# Editing a nanobody against an AMP-binding enzyme C-terminal domain

The target is an AMP-binding enzyme C-terminal domain-containing protein from Euteleosteomorpha.

Target sequence: MIIRRGENIYPAEIEQFLHTHPKVQEAQVIGVRDERMGEQVCACIRLKEGQDCSREEIRDFCKGQISHFKIPHYVCVCDSYPLTASGRSRRSN

Starting nanobody, numbered sequentially along the chain: QVQLQESGGGLVQAGGSLRLSCAASGSISRILGMGWYRQAPGKEREFVAGIIGDGRINYADSVKGRFTISRDNAKNTVYLQMNSLKPEDTAVYYCAVMKVYDYDDDDGVLRARNYWGQGTQVTVSS

Here is the predicted structure of the unmutated complex.
């Protein structure tokens, strides 16, 4: 759970939405601390094979679909996810 | 640059406990998470435990129920409480910090990378 300006942000909600993007294989949403900006939302994304994607493409996909304050400020492309046993998120559904 | 200072390793008898600490200093902005990996002789480095920026915690199956990871955000420090230690836990334990890497602006997509400590030896005797 990420808390910004008294609002709860649930990473799983954003992750589930990002998985609907046609280029996204897996997404993990993480709160990060920025010295100037405070806590920000980071989307760590593994793309489907052969795909290419910009930060603005991900953010534009979110606009109008989720609340503006939940839209990831940072987008990182990752081959493996941070600090997990397999290096990727598990998906059961 | 981020600097990592590990402590708490040593020699302990089976069934014993140790507490590892890792403090991050220097360039600590945009940390995605902190955690611990370990490497036994002749084996690949393997994930042990991690805590990410929103507080979610992951453990390797082999340590679940025996190890506890915790974090002090004010000190940028992660701890690993290791209980019920087994000889199989013998390894060099490495602190890891994963951070957003700033310098991929060609397409606006950032990268993340791990930064590693020097490692601390944990030896569990029978």
């Amino acid at each position: 759970m990420i808390i910004r300006r008294g609002e709860n942000i649930y990473p799983a909600e954003i992750e589930q939405f990002l998985h609907t993007h046609p280029k996204v294989q897996e997404a993990q949403v993480i709160g990060v601390r920025d010295e100037r900006m405070g806590e920000q939302v980071c989307a760590c994304i593994r793309l489907k094979e052969g795909q290419d994607c910009s930060r603005e493409e991900i953010r534009d996909f979110c606009k109008g679909q989720i609340s503006h304050f939940k839209i990831p400020h940072y987008v990182c492309v990752c081959d493996s996810y941070p600090l997990t046993a397999s290096g990727r998120s598990r998906r059961s559904n | 640059q981020v600097q990592l200072q590990e402590s708490g390793g040593g020699l302990v008898q089976a069934g014993g406990s140790l507490r590892l600490s890792c403090a991050a200093s220097g360039s600590i902005s945009r940390i995605l998470g902190m955690g611990w990996y370990r490497q036994a002789p002749g084996k690949e480095r393997e994930f042990v435990a991690g805590i990410i920026g929103d507080g979610r915690i992951n453990y390797a199956d082999s340590v679940k129920g025996r190890f506890t990871i915790s974090r002090d955000n004010a000190k940028n420090t992660v701890y690993l409480q290791m209980n019920s230690l087994k000889p199989e836990d013998t390894a060099v334990y490495y602190c890891a910090v994963m951070k957003v890497y700033d310098y991929d602006d060609d397409d606006g997509v950032l990268r993340a990378r791990n930064y590693w400590g020097q490692g601390t030896q944990v030896t569990v005797s029978s």

All structures and binding outcomes described here are computed predictions, not assay results.

## 1. G108V

In the starting design, the first reference, G108 of the binder's CDR3 lightly brushed target R55 and V75. The short version for G108V: likely worse binding. The mutant could not be placed reliably on the target. Valine is nonpolar and branches close to the backbone, which may have suited neither the loop's shape nor the charged target residue beside it.

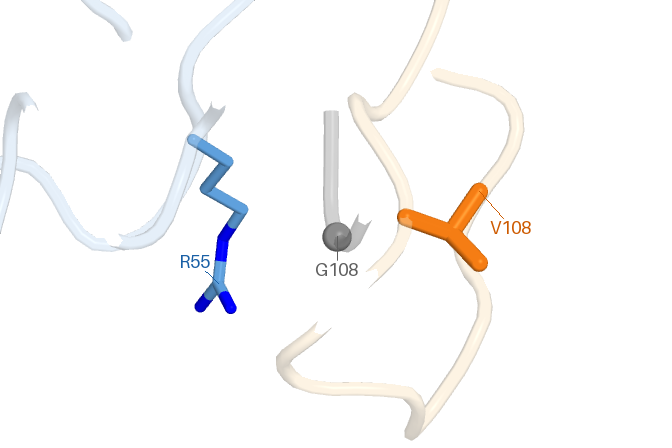
G108V beside target R55, with the old side chain in gray, the new one in orange and target residues in blue. Here and below, any dashes link polar atoms that lie close in one sampled model; the text counts only contacts that most of the models share.

## 2. D107M

Binder D107, in CDR3, lay close to the likewise negative target D52. As for D107M, the binder ended up with much better predicted binding, and this mutant became the reference. The methionine rested against target D52, C53 and S54 and formed a main-chain hydrogen bond with target R55, although binder S29 lost its bond to the backbone of target E35. Replacing a repelled charge with a long, adaptable side chain probably let the loop settle closer.

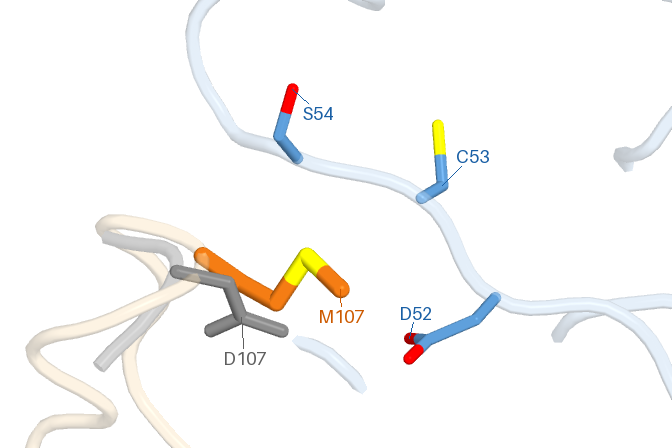
D107M with target D52, C53 and S54.

## 3. L110Q

Binder L110, in CDR3, touched target Y74 and C76 and paired its backbone with those of target V75 and V77. With L110Q, the binder was predicted to engage the target less readily. Glutamine contacted target R55 and Y74 and bonded to the V75 backbone, but the link to V77 disappeared. Binder M107 and V109 also lost interactions with target R55. Disturbed backbone pairing probably outweighed the contacts that binder S29 gained with target R33 and E35.

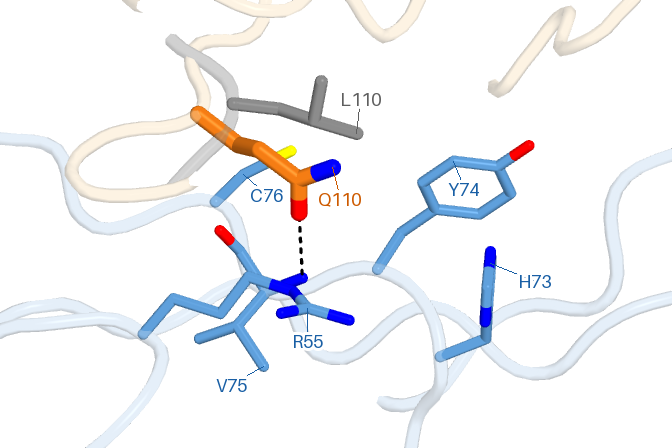
L110Q with target R55, H73, Y74, V75 and C76.

## 4. G53N

Binder G53, in CDR2, made only glancing contact with target I30. When G53N was introduced, the modelled complex was weaker. Asparagine lay against target I30 and hydrogen-bonded to the backbone of target G31, so the contacts alone did not explain the decline. Giving up glycine's backbone freedom may have carried a cost.

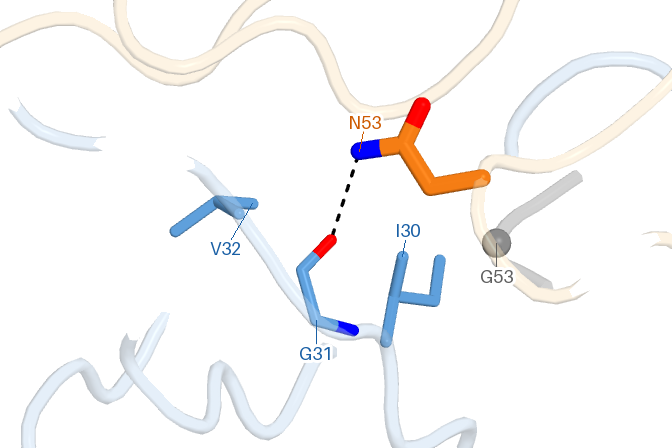
G53N with target I30, G31 and V32.

## 5. L32F

Binder L32, in CDR1, nestled against target I30 and C44. The short version for L32F: likely much worse binding. No dependable arrangement of the complex emerged. Both side chains are hydrophobic, so the probable difficulty was fitting a broad, rigid ring where leucine had lain on the target's strands.

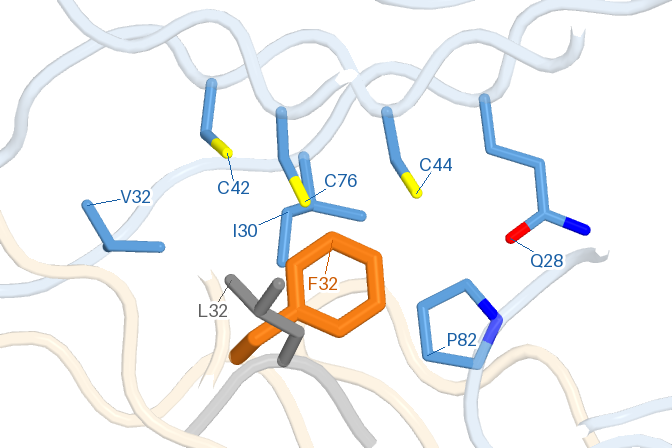
L32F with target residues including I30, V32, C42 and C44.

## 6. G35L

Binder G35, at the end of CDR1, just reached target L83. As for G35L, the binder ended up binding worse in the prediction. The leucine found no consistent partner, the binder shifted on the target, and framework residue F47 lost contact with target L83. The absence of a side chain at binder position 35 may have left the room that L83 needed.

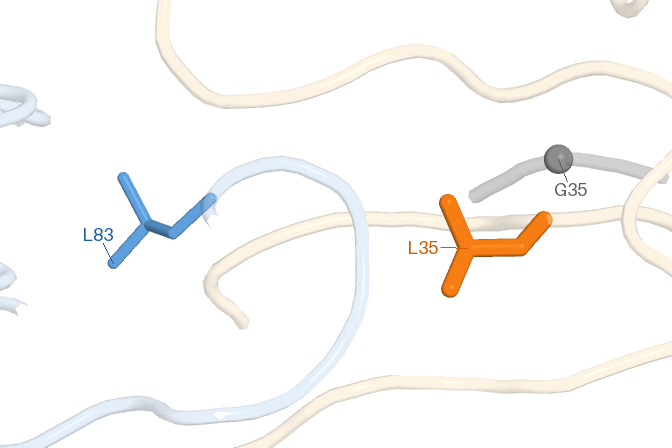
G35L beside target L83.

## 7. G108V

This edit was revisited in the reference carrying D107M, where binder G108 grazed only target R55. Given G108V, the binder was now expected to bind far less readily. Again its position on the target was uncertain. The repeat suggested a difficulty with valine at this point in the loop, whichever residue preceded it.

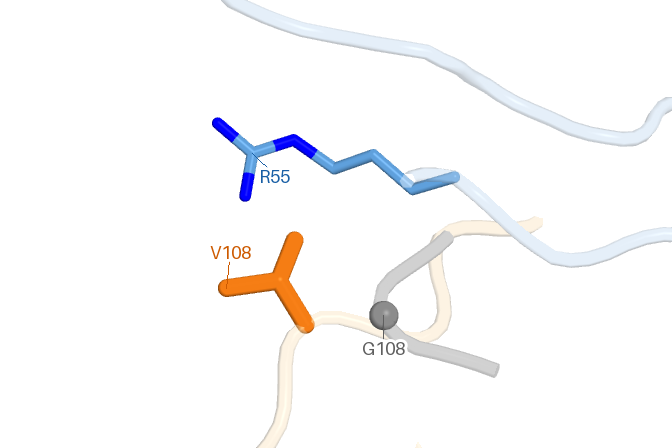
G108V next to target R55.

## 8. Y101S

Binder Y101, in CDR3, leaned on target D79 and hydrogen-bonded to it. When Y101S was introduced, the complex was predicted to be weaker. Serine kept no lasting contact with the target, and binder V109 lost touch with target R55. Although serine also has a hydroxyl, it presumably lacked the reach and surface supplied by the tyrosine ring.

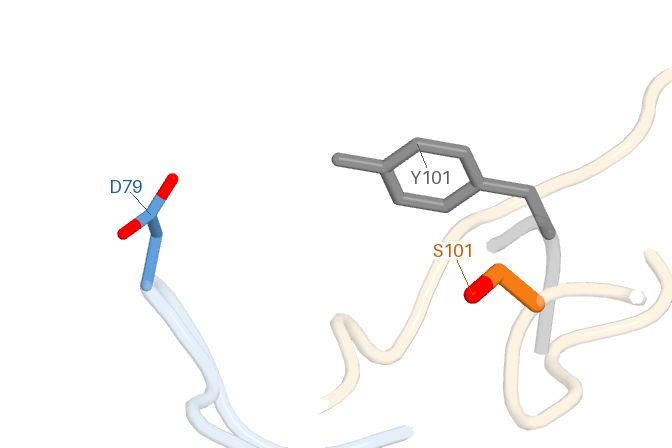
Y101S beside target D79.

## 9. M98L

Binder M98, at the start of CDR3, lay against target P82 and L83. The short version for M98L: likely better binding. This mutant, which retained D107M, became the reference. Leucine contacted target C78 instead, and the gain came even though binder D104 now approached the like-charged target D52. Leucine may have fitted this nonpolar patch with less flexibility to surrender than methionine.

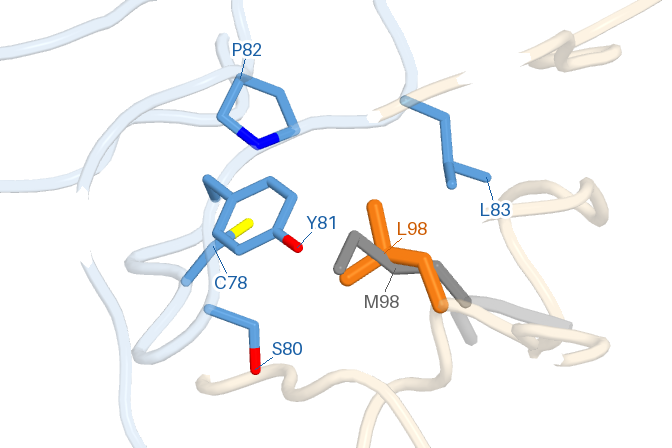
M98L with target C78, S80, Y81, P82 and L83.

## 10. A112F

Binder A112, in CDR3, made main-chain hydrogen bonds with target V77 and D79. As for A112F, the binder ended up with far worse predicted binding. The mutant had no trustworthy placement on the target. Backbone pairing holds chains close together, and a phenyl ring probably could not be accommodated at that spacing.

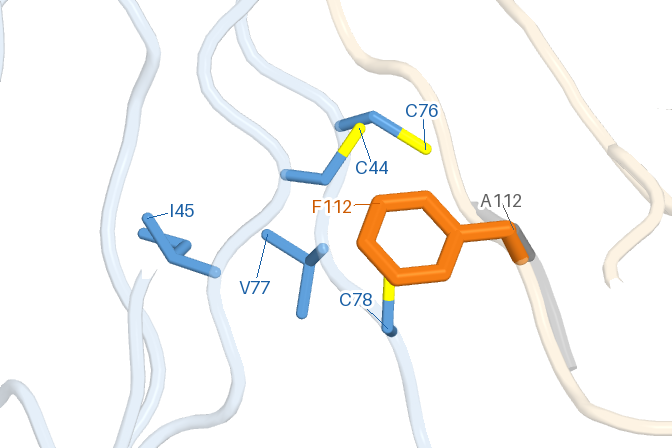
A112F laid onto the reference's pose, with target C44, I45, C76, V77 and C78.

## 11. A112Y

The reference still had binder A112, its backbone bonded to target V77 and D79. With A112Y, the binder was predicted to bind much less readily. As with phenylalanine, the complex could not be modelled with confidence. Adding a hydroxyl offered no rescue, which pointed to bulk as the shared problem.

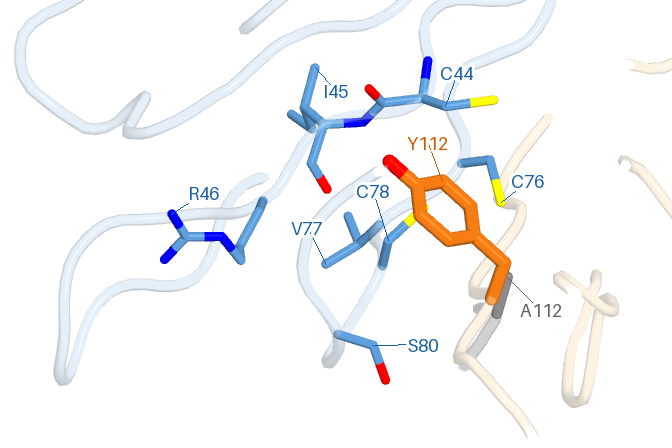
A112Y laid onto the reference's pose, with target residues including C44, C76, V77 and C78.

## 12. V109F

Binder V109, in CDR3, sat among target S54, R55, V75 and V77. When V109F was introduced, the computed complex was much weaker. Phenylalanine touched the same residues, but binder M107 lost target D52 and C53. Binder L98 gained contact with target L83, and binder D104 moved away from target D52, yet neither compensated. The larger ring may have pried the neighboring stretch of loop away from the surface.

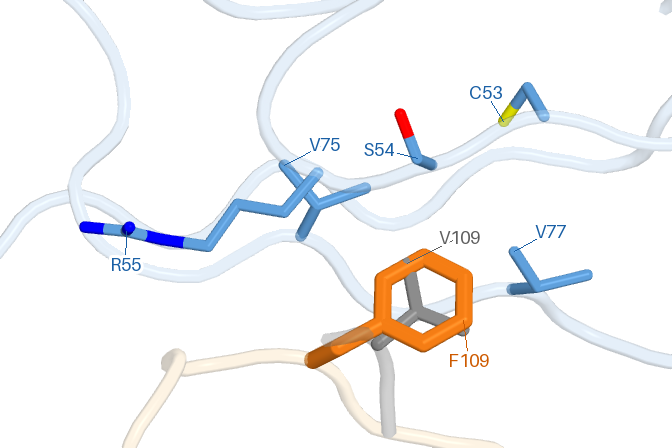
V109F with target C53, S54, R55, V75 and V77.

## 13. G108D

Binder G108 still had only a marginal contact with target R55. The short version for G108D: likely no change in binding, so the reference stood. Aspartate lay against target R55 and formed a salt bridge with it, while binder N58 lost its hydrogen bond to the backbone of target L83. Glycine was evidently not essential here. Aspartate, oppositely charged to the arginine and lacking valine's early branch, was tolerated, though the ion pair may have gained little over contact with water.

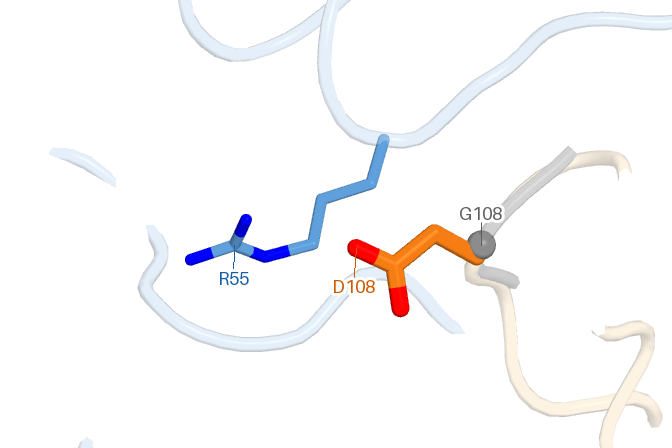
G108D beside target R55.

## 14. L98I

Binder L98 touched target C78 in the reference. As for L98I, the binder ended up binding worse in the model. Isoleucine contacted target P82 and L83 instead, and binder R111 lost its salt bridge with target D52. Binder S29 gained contacts with target R33 and E35, and binder D54 and D104 moved away from acidic target residues, without rescuing the result. The mixed changes gave no clear explanation, but branching nearer the backbone may have altered how CDR3 was seated.

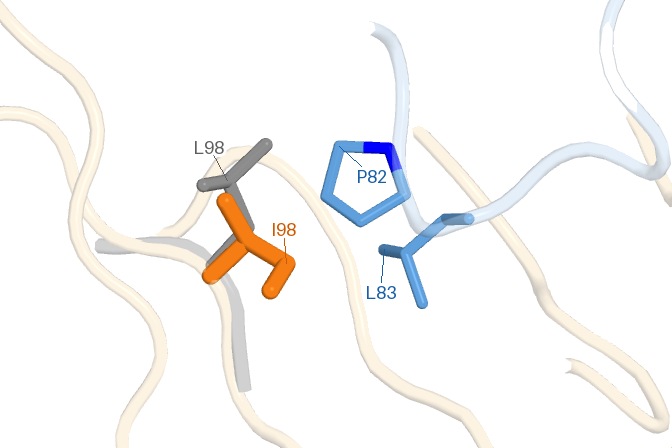
L98I with target P82 and L83, the reference binder laid onto the mutant's pose.

## 15. M107R

Binder M107 lay along target D52, C53 and S54, with a main-chain bond to target R55. Carrying M107R, the binder was predicted to bind about as before, and the edit was not kept. Arginine preserved that bond and the contacts with target D52 and S54, lost C53, and added a salt bridge to D52. The earlier gain at this position therefore probably came from replacing aspartate with a long side chain that was not repelled, with no need for an opposite charge.

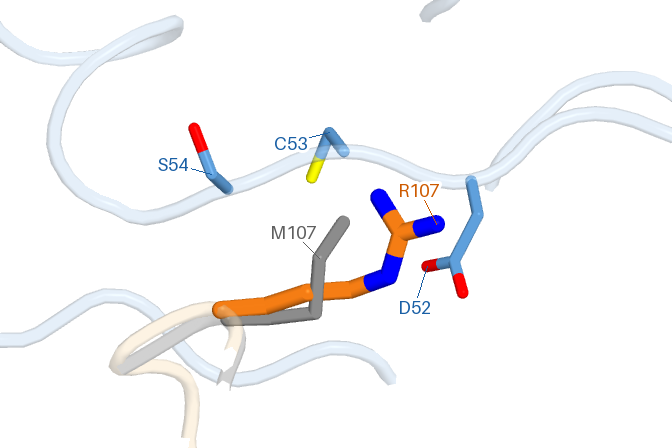
M107R with target D52, C53 and S54.

## 16. L110K

Binder L110 touched target C76 and was hydrogen-bonded through its backbone to target V75 and V77. When L110K was introduced, the predicted binding was essentially no different, and leucine stayed. Lysine preserved all these interactions. Elsewhere, binder L98 gained target P82 and L83, while binder Y37 lost a bond to the backbone of target P82. Set beside the glutamine mutant, this suggested that intact backbone pairing mattered more than having a hydrophobic side chain.

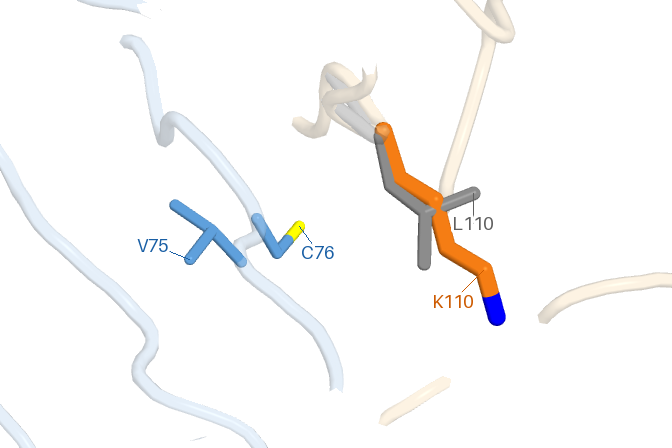
L110K with target V75 and C76.

## 17. R56Y

Binder R56, in CDR2, formed a salt bridge with target E15 and a hydrogen bond to the backbone of target V29. The short version for R56Y: likely little change in binding, leaving the reference in place. Tyrosine bonded to the backbone of target M1 and rested against target M1, P11 and I30. Binder L98 and W116 also picked up target L83 and Y81, respectively. The new contacts appeared to be an even trade for arginine's polar ones.

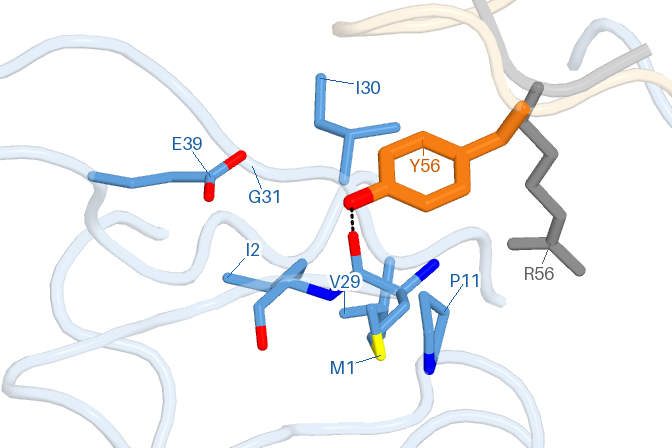
R56Y with target residues including M1, P11, V29 and I30.

## 18. D54V

Binder D54, in CDR2, sat near another negative charge, target E39. As for D54V, the binder ended up with better predicted binding, and this mutant became the reference. Valine fitted against target G31, V32, R33 and E39 and made a main-chain hydrogen bond with G31. Binder R56 gained contact with target Q28, binder L98 reached target L83, and binder Y37 switched its hydrogen bond from the backbone of target P82 to that of L83. Removing the repulsion probably let CDR2 close onto the target's strand.

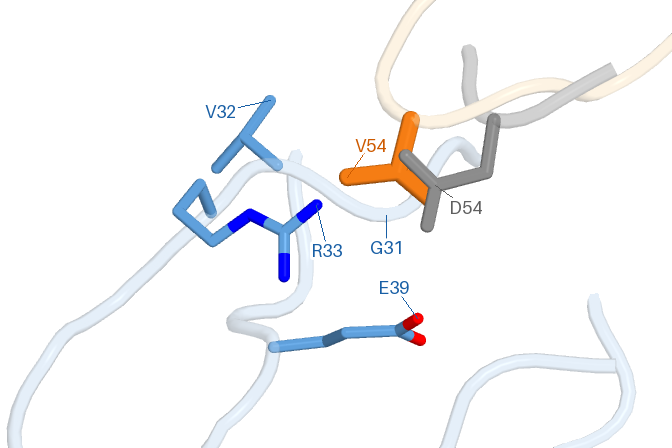
D54V with target G31, V32, R33 and E39.

## 19. G108D

In the reference now carrying D54V, binder G108 again only skimmed target R55. With G108D, the binder was expected to bind much as before, and glycine was retained. Aspartate once more lay against target R55 and formed a salt bridge. As earlier, the attraction may have been offset by the cost of shedding water from the charged groups.

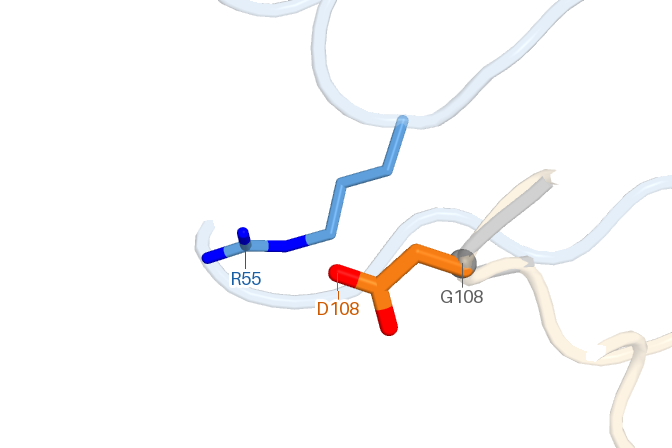
G108D next to target R55.

## What the predictions favor

The best design combined D54V + M98L + D107M. It had a confidently modelled interface and was predicted to bind far better than the starting nanobody.

Final sequence: QVQLQESGGGLVQAGGSLRLSCAASGSISRILGMGWYRQAPGKEREFVAGIIGVGRINYADSVKGRFTISRDNAKNTVYLQMNSLKPEDTAVYYCAVLKVYDYDDDMGVLRARNYWGQGTQVTVSS

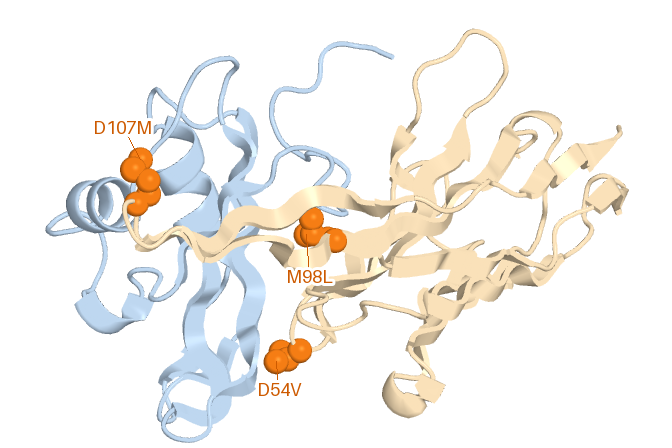
The whole final complex, with the target in pale blue, the binder in pale orange and the side chains that differ from the start as orange spheres.

The predictions favored a CDR3 paired along the target's backbone, with binder M107 bonded to target R55, binder L110 to target V75 and V77, and binder A112 to target V77 and D79. This arrangement suited a long, nonacidic residue at binder position 107, valine at 109, leucine or lysine at 110, and a small residue at 112. Position 108 accepted glycine or aspartate. Binder Y101 and R113 engaged target D79, and binder R111 paired with target D52.

The target's patch from C78 to A85 favored leucine over methionine or isoleucine at binder position 98, and was also covered by binder Y37, F47, N58, N114 and W116. In CDR2, binder I52 touched target I30 and L83, valine at 54 suited the strand around target G31, and position 56 took arginine or tyrosine. Glycine was preferred to the replacements tried at binder positions 35 and 53.

The edits to avoid, on these predictions, were aromatic rings at binder positions 32, 109 and 112, valine at 108, glutamine at 110 and shortening Y101 to serine. Acidic side chains at binder positions 54 and 107, facing target E39 and D52, were also disfavored. Relieving those repulsions accompanied gains in predicted binding, whereas adding new salt bridges left it about the same.